Designing a minibinder for a Nif11 domain-containing protein

A binder for this site on a Nif11 domain-containing protein from Synechococcales faces a mixed chemical problem. The largely helical surface presents leucine, alanine and phenylalanine alongside tyrosines and charged side chains. Covering nonpolar groups is generally favorable, but polar groups that lose their water need new partners.

Target sequence: MASDQFYLFAALASFSTEIQEKLRRVQTPEAILEIAAQHGYEITLEQLSYYADRLNGEHWIWVNKGEAWRKRFFAKERQLDLQSA

Starting binder sequence: SDLEGLDEAVLEIIEEAVEAAKKGKKFKISKKNVKVIKKLSKKNKKALKKFAIRQLKKLDKYAEKNGYEEAEGNLYYSNMKSFTLAALYVLEAQ

This is the structural model for those sequences.
Amino acid sequence: MASDQFYLFAALASFSTEIQEKLRRVQTPEAILEIAAQHGYEITLEQLSYYADRLNGEHWIWVNKGEAWRKRFFAKERQLDLQSA
Amino acid sequence: SDLEGLDEAVLEIIEEAVEAAKKGKKFKISKKNVKVIKKLSKKNKKALKKFAIRQLKKLDKYAEKNGYEEAEGNLYYSNMKSFTLAALYVLEAQ
Repeated sequence: MASDQFYLFAALASFSTEIQEKLRRVQTPEAILEIAAQHGYEITLEQLSYYADRLNGEHWIWVNKGEAWRKRFFAKERQLDLQSA
Repeated sequence: SDLEGLDEAVLEIIEEAVEAAKKGKKFKISKKNVKVIKKLSKKNKKALKKFAIRQLKKLDKYAEKNGYEEAEGNLYYSNMKSFTLAALYVLEAQ
């Protein structure tokens, strides 16, 4: 159920220029969940974090930034830092 | 097999992706392929959607087992991933 919605959203993100433009602008993982919800897909931070290393399109903010950056992006402390900026 | 219940025209697209991999070539879904998927009956679209989700799960497990860098270099893996993602997009965008 929830995993199927994740795969459907991932497929849309692979080809939808509208979704890709939104994804390029995110600053938090929660913003990605909101984009998915706006398009009718319920996904979770756990799913997104677990599958992130398999999401290789340039529209994913972590692509080409390395594993350490990606892990910080999903970390609780990073999200608090972004809110403080 | 995992292909049971799929429309013959879809099986031809899958064969296209597999044959490209066998020849060392990447597969990219064509406009002709997209039209085939869009013209499927509701029953056959539902079958393709279920197949594509199952296939993505199998491909994810292959990548976990073998490492993602190695998996991306395997054209059977990358061509099937390309097909399955494109098929899901076409089906979901309708």

Structures and outcomes alike come from computational prediction, with nothing measured in a laboratory.

The 94-residue starting binder meets the target with helices 3 and 5. Helix 3 lies against the target's Asp4, Tyr7 and Leu8 and reaches its Tyr50, while helix 5 covers target Leu8, Ala11, Leu12 and Phe15 and extends to Ser16 and Tyr41. Each design is made from the running best and compared with it, and its substitutions are carried forward only if it improves the prediction.

1. Together, I53N, K57M and L88F give a predicted loss. In the starting binder, Ile53 rests against target Asp4, Lys57 forms a salt bridge with that aspartate, and Leu88 covers target Leu8 and Ala11. The variant cannot be placed reliably on the target, so its contacts are unknown. Methionine cannot keep the salt bridge, asparagine adds polarity and phenylalanine adds bulk, and any of these could be responsible.

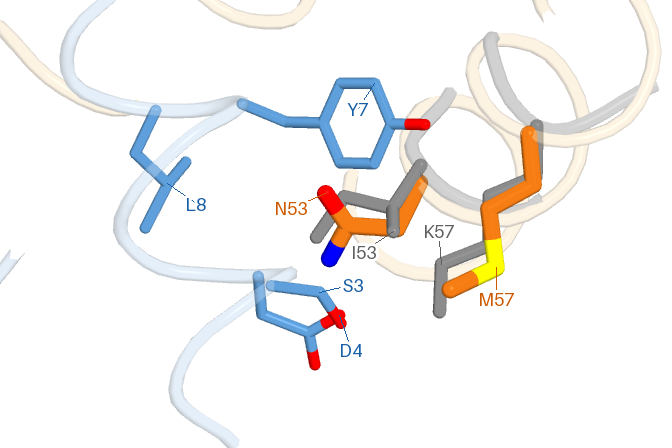
Binder substitutions K57M and I53N are overlaid on the earlier pose near target Ser3, Asp4, Tyr7 and Leu8, with old side chains gray, new ones orange and target residues blue. These views use one predicted model apiece and draw its polar contacts as dashes; a bond that most other predictions lack is treated as absent in the text.

2. I53V alone also produces a predicted loss. Valine keeps the branched, nonpolar character of this helix 3 residue but is one carbon smaller. No dependable complex emerges, which suggests that isoleucine's extra reach toward target Asp4 may help seat the helix.

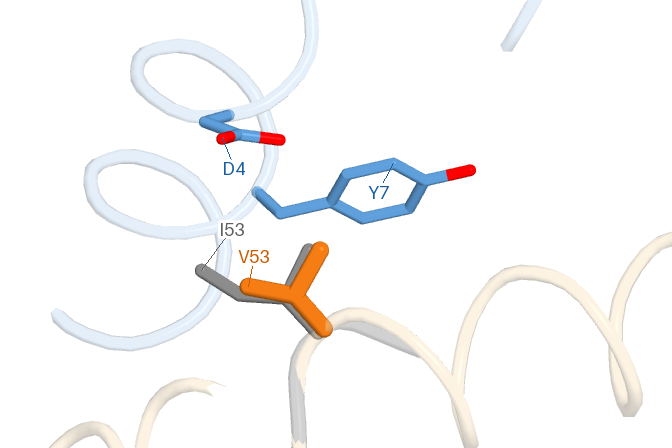
Binder substitution I53V is laid onto the earlier pose beside target Asp4 and Tyr7.

3. Pairing K57T with E64P leads to a predicted loss. On helix 3, Lys57 pairs with target Asp4 and leans on target Tyr7, while Glu64 hydrogen bonds to target Tyr50. The new arrangement is uncertain. Threonine lacks lysine's charge and length, and proline both removes the carboxylate and tends to disrupt helices, so either could do harm.

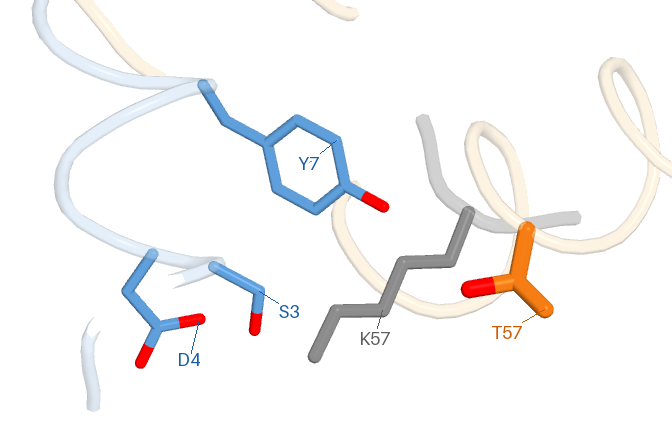
Binder substitution K57T is shown with target Ser3, Asp4 and Tyr7.

4. L85V with E92V comes out as a predicted loss. On helix 5, Leu85 touches target Ala11, while Glu92 lies against target Leu8, Leu12 and Tyr41 and hydrogen bonds to the tyrosine. The variant has no trustworthy placement. Valine is shorter than either residue and less suited to a helix, so lost reach or a less stable helix is plausible at either position.

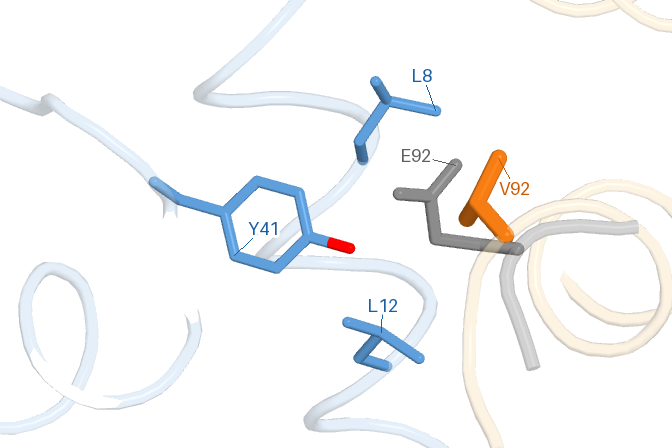
Binder substitution E92V is superimposed on the earlier pose near target Leu8, Leu12 and Tyr41.

5. S82Q brings a predicted gain. Ser82, on helix 5, has no consistent contact with the target, and the longer glutamine only grazes target Phe15. More changes elsewhere: binder Ala63 meets target Arg54, binder Lys81 hydrogen bonds to that arginine's backbone, and binder Leu88 reaches target Tyr7. The benefit may therefore come indirectly, from how the helices settle. This design becomes the running best.

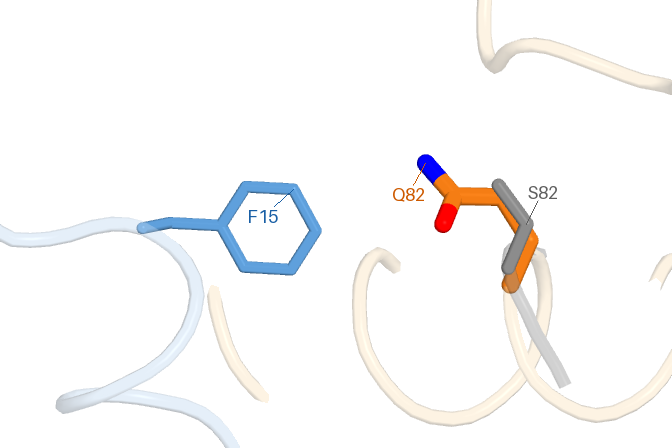
Binder substitution S82Q is shown beside target Phe15.

6. With L56F, the result is a large predicted loss. Leu56 on helix 3 sits against target Tyr7, and with phenylalanine there the binder has no well-defined position. An aromatic ring might seem a natural partner for tyrosine, but it is broader and more rigid than leucine and probably does not fit the available space.

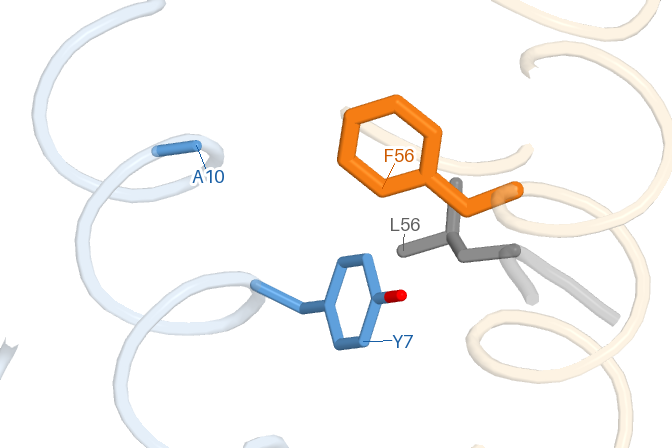
Binder substitution L56F appears with target Tyr7 and Ala10.

7. K49Y causes a large predicted loss. Lys49 on helix 3 contacts target Leu8, as a lysine can by using its hydrocarbon stem while leaving its charge in water. The variant's contacts cannot be assigned. Tyrosine may be too bulky to copy that arrangement, or the positive charge itself may matter.

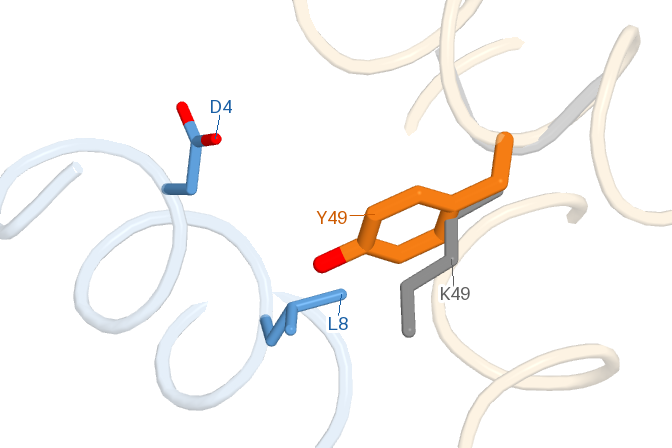
Binder substitution K49Y is overlaid on the earlier pose near target Asp4 and Leu8.

8. E72D registers a predicted loss. Glu72, on helix 4, only brushes target Asn56, and aspartate keeps its charge, yet the modelled complex becomes unreliable. So marginal a contact does not explain the result.

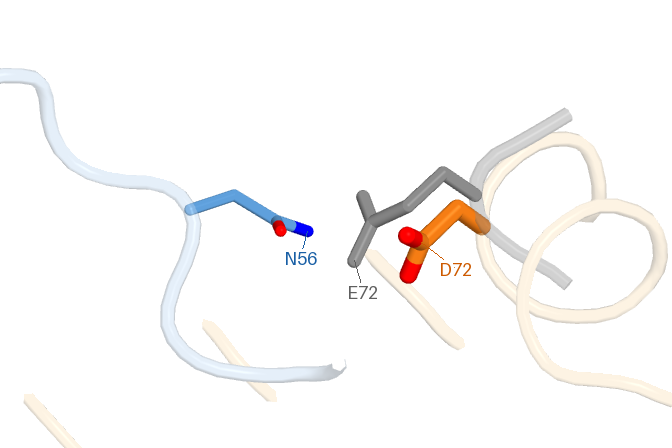
Binder substitution E72D is shown near target Asn56.

9. Combining E64F and Y89V yields a large predicted loss. In the running best, binder Glu64 touches and hydrogen bonds to target Tyr50, and binder Tyr89 covers target Leu12 and Phe15. The variant finds no convincing placement. Phenylalanine cannot make the hydrogen bond, and valine offers much less surface to the nonpolar patch, but their effects cannot be separated here.

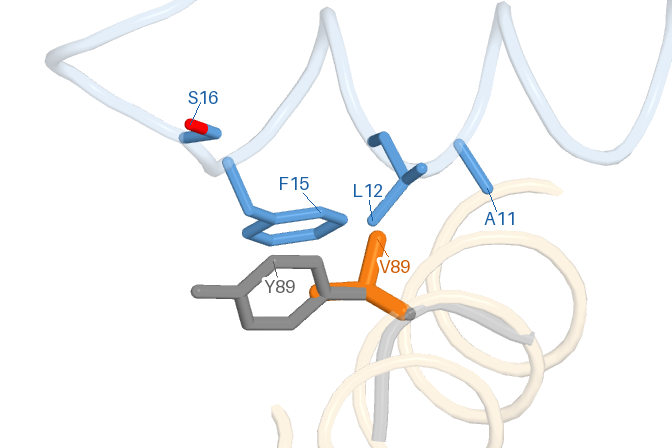
Binder substitution Y89V is laid onto the earlier pose with target Ala11, Leu12, Phe15 and Ser16.

10. For L88Q, the predicted loss is large. Leu88 on helix 5 nestles among target Tyr7, Leu8 and Ala11. Glutamine is roughly similar in size but ends in a polar amide. Although the resulting complex is too uncertain to inspect, a likely cost is burying that amide where it has few hydrogen-bonding partners.

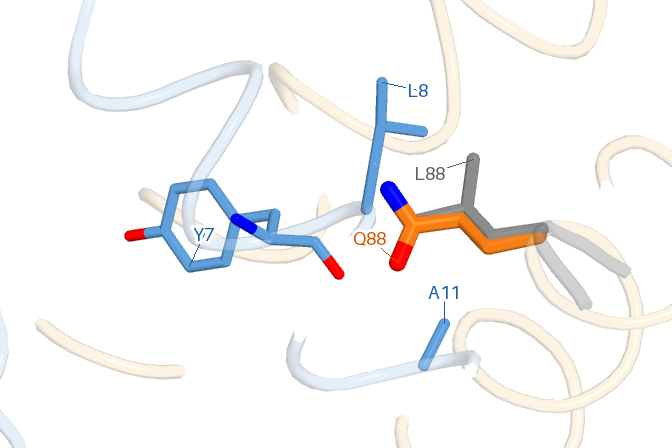
Binder substitution L88Q is superimposed on the earlier pose among target Tyr7, Leu8 and Ala11.

11. The design carrying K57H, D60P and A86Y shows a large predicted loss. Binder Asp60 normally hydrogen bonds to target Tyr7, touches target Tyr51 and shares a backbone hydrogen bond with target Arg54. Binder Lys57 pairs with target Asp4, and binder Ala86 sits against target Phe15. No reliable new contacts can be read. Proline may distort helix 3, mostly neutral histidine is a poor salt-bridge partner, and tyrosine may crowd the phenylalanine, so no single cause can be named.

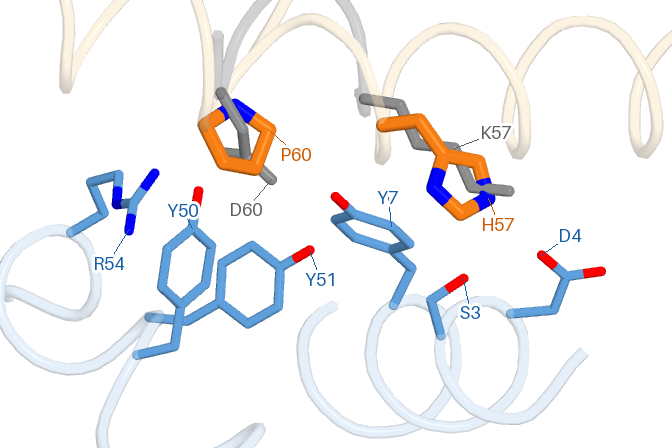
Binder substitutions D60P and K57H are overlaid on the earlier pose with target Ser3, Asp4, Tyr7, Tyr50, Tyr51 and Arg54.

12. E64D delivers a large predicted gain. Like the glutamate before it, Asp64 on helix 3 touches and hydrogen bonds to target Tyr50, but it also forms a salt bridge with target Arg54. Binder Asp60, one helical turn away, gains a salt bridge to the same arginine. Since the charge is unchanged, the likely cause is geometry: the shorter side chain seems to let both carboxylates gather around the arginine. E64D joins S82Q in the running best.

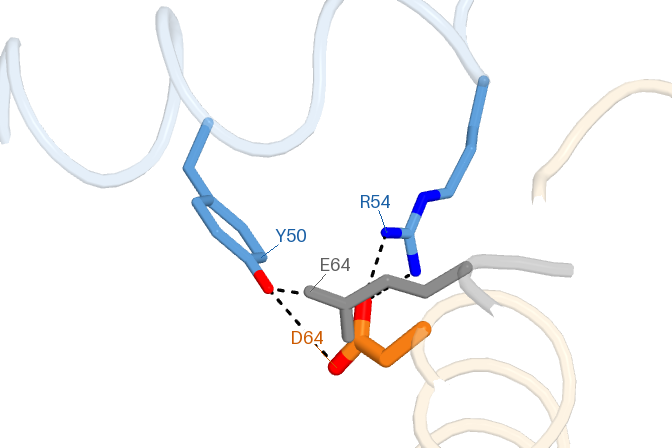
Binder substitution E64D is shown with target Tyr50 and Arg54.

13. K61E, E72K and E92I together give a predicted gain. Binder Ile92 gives up glutamate's contact and hydrogen bond with target Tyr41, keeps target Leu8 and adds target Leu12. Nearby, binder Leu88 regains target Leu8 and binder Tyr89 picks up target Ala11. Binder position 61 has no persistent contact before or after, and position 72 loses its faint touch on target Asn56. Better nonpolar packing by isoleucine, which reaches farther than the valine of design 4, is a reasonable inference, though neither design isolates position 92. All three substitutions are carried forward.

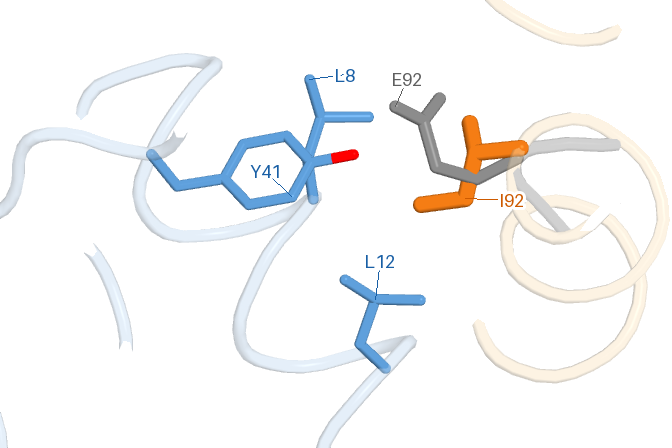
Binder substitution E92I appears with target Leu8, Leu12 and Tyr41.

14. V34I leaves the prediction essentially unchanged. Neither valine nor isoleucine at this helix 2 position engages the target. A contact between binder Ala63 and target Arg54 reappears without evident benefit, and the running best keeps Val34.

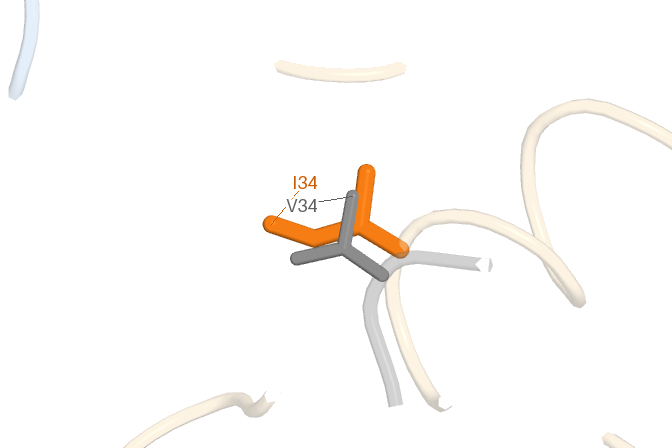
Binder substitution V34I is shown, with no target residue close enough to draw.

15. From S78N and T84A comes a predicted gain. Both positions lie on helix 5, and neither holds a contact with the target before or after, so contacts do not account for the outcome. Alanine favors helices more than threonine does and might steady this one, but the asparagine could equally contribute. Both substitutions enter the running best.

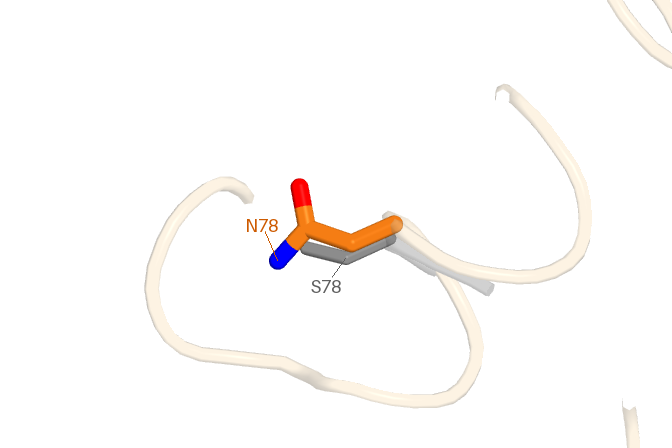
Binder substitution S78N is shown, with no target residue near enough to include.

16. L88W results in a large predicted loss. Binder Leu88 fits against target Tyr7, Leu8 and Ala11, whereas the tryptophan variant cannot be positioned with confidence. The indole ring is probably too large. Taken with L88Q, this suggests that the position needs both nonpolar character and moderate size, and leucine is retained.

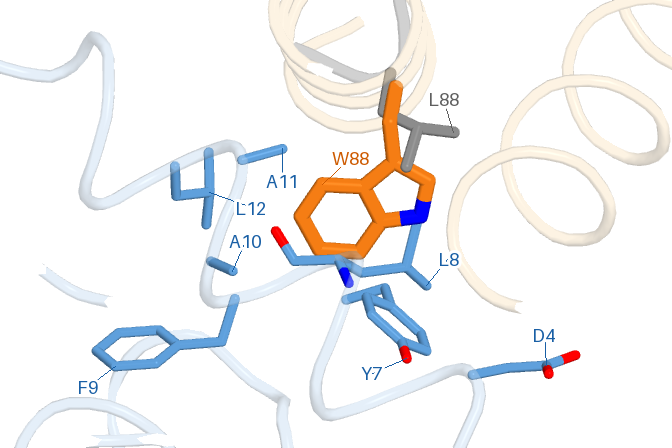
Binder substitution L88W is laid onto the earlier pose with target Asp4, Tyr7, Leu8, Phe9, Ala10, Ala11 and Leu12.

The overall best is design 15, which carries K61E, E64D, E72K, S78N, S82Q, T84A and E92I. It represents a large predicted gain over the start, and its interface is modelled with confidence.

Final binder sequence: SDLEGLDEAVLEIIEEAVEAAKKGKKFKISKKNVKVIKKLSKKNKKALKKFAIRQLKKLDEYADKNGYEEAKGNLYYNNMKQFALAALYVLIAQ

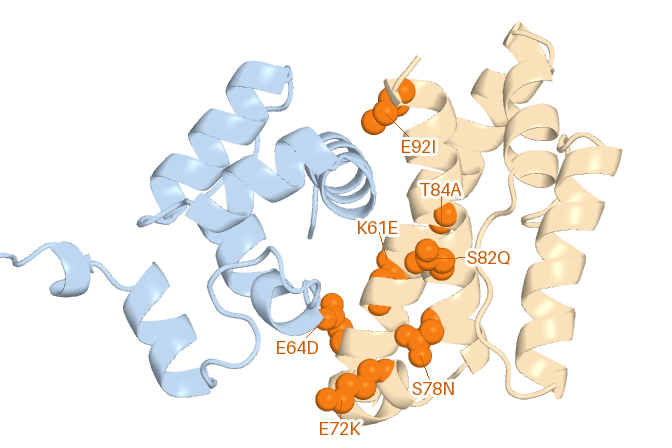
The whole final complex shows the target in pale blue and the binder in pale orange, with side chains that differ from the start as orange spheres.

Against this target, the predictions favor closely fitted, largely nonpolar side chains on helix 5. Binder Leu85, Ala86, Leu88, Tyr89 and Ile92 cover the target's helical face from Tyr7 to Ser16. The evidence is clearest at position 88, where leucine far outperforms both a polar and a bulkier replacement. On helix 3, the favored residues are Lys49 against target Leu8, Ile53 against target Asp4 and Leu56 against target Tyr7.

For the polar groups, the predictions favor complementary charges at the proper reach. Binder Lys57 pairs with target Asp4, while binder Asp60 and Asp64 share target Arg54 and hydrogen bond to target Tyr7 and Tyr50, respectively. Aspartate is strongly preferred to glutamate at position 64. In the final model, binder Lys81 also bonds to the arginine's backbone, and binder Tyr68 lies against target Asp53 and Arg54 and hydrogen bonds to target Asn56, though neither binder position is tested by substitution. At the margin, glutamine is preferred to serine at binder position 82.

The predictions argue against the aromatic replacements tried at binder positions 49, 56 and 88, against glutamine at 88, and against shortening Ile53 to valine or Glu72 to aspartate. Prolines in helix 3, removal of the Lys57 charge and valines along the contact face of helix 5 also look unfavorable, although that evidence comes only from combined substitutions.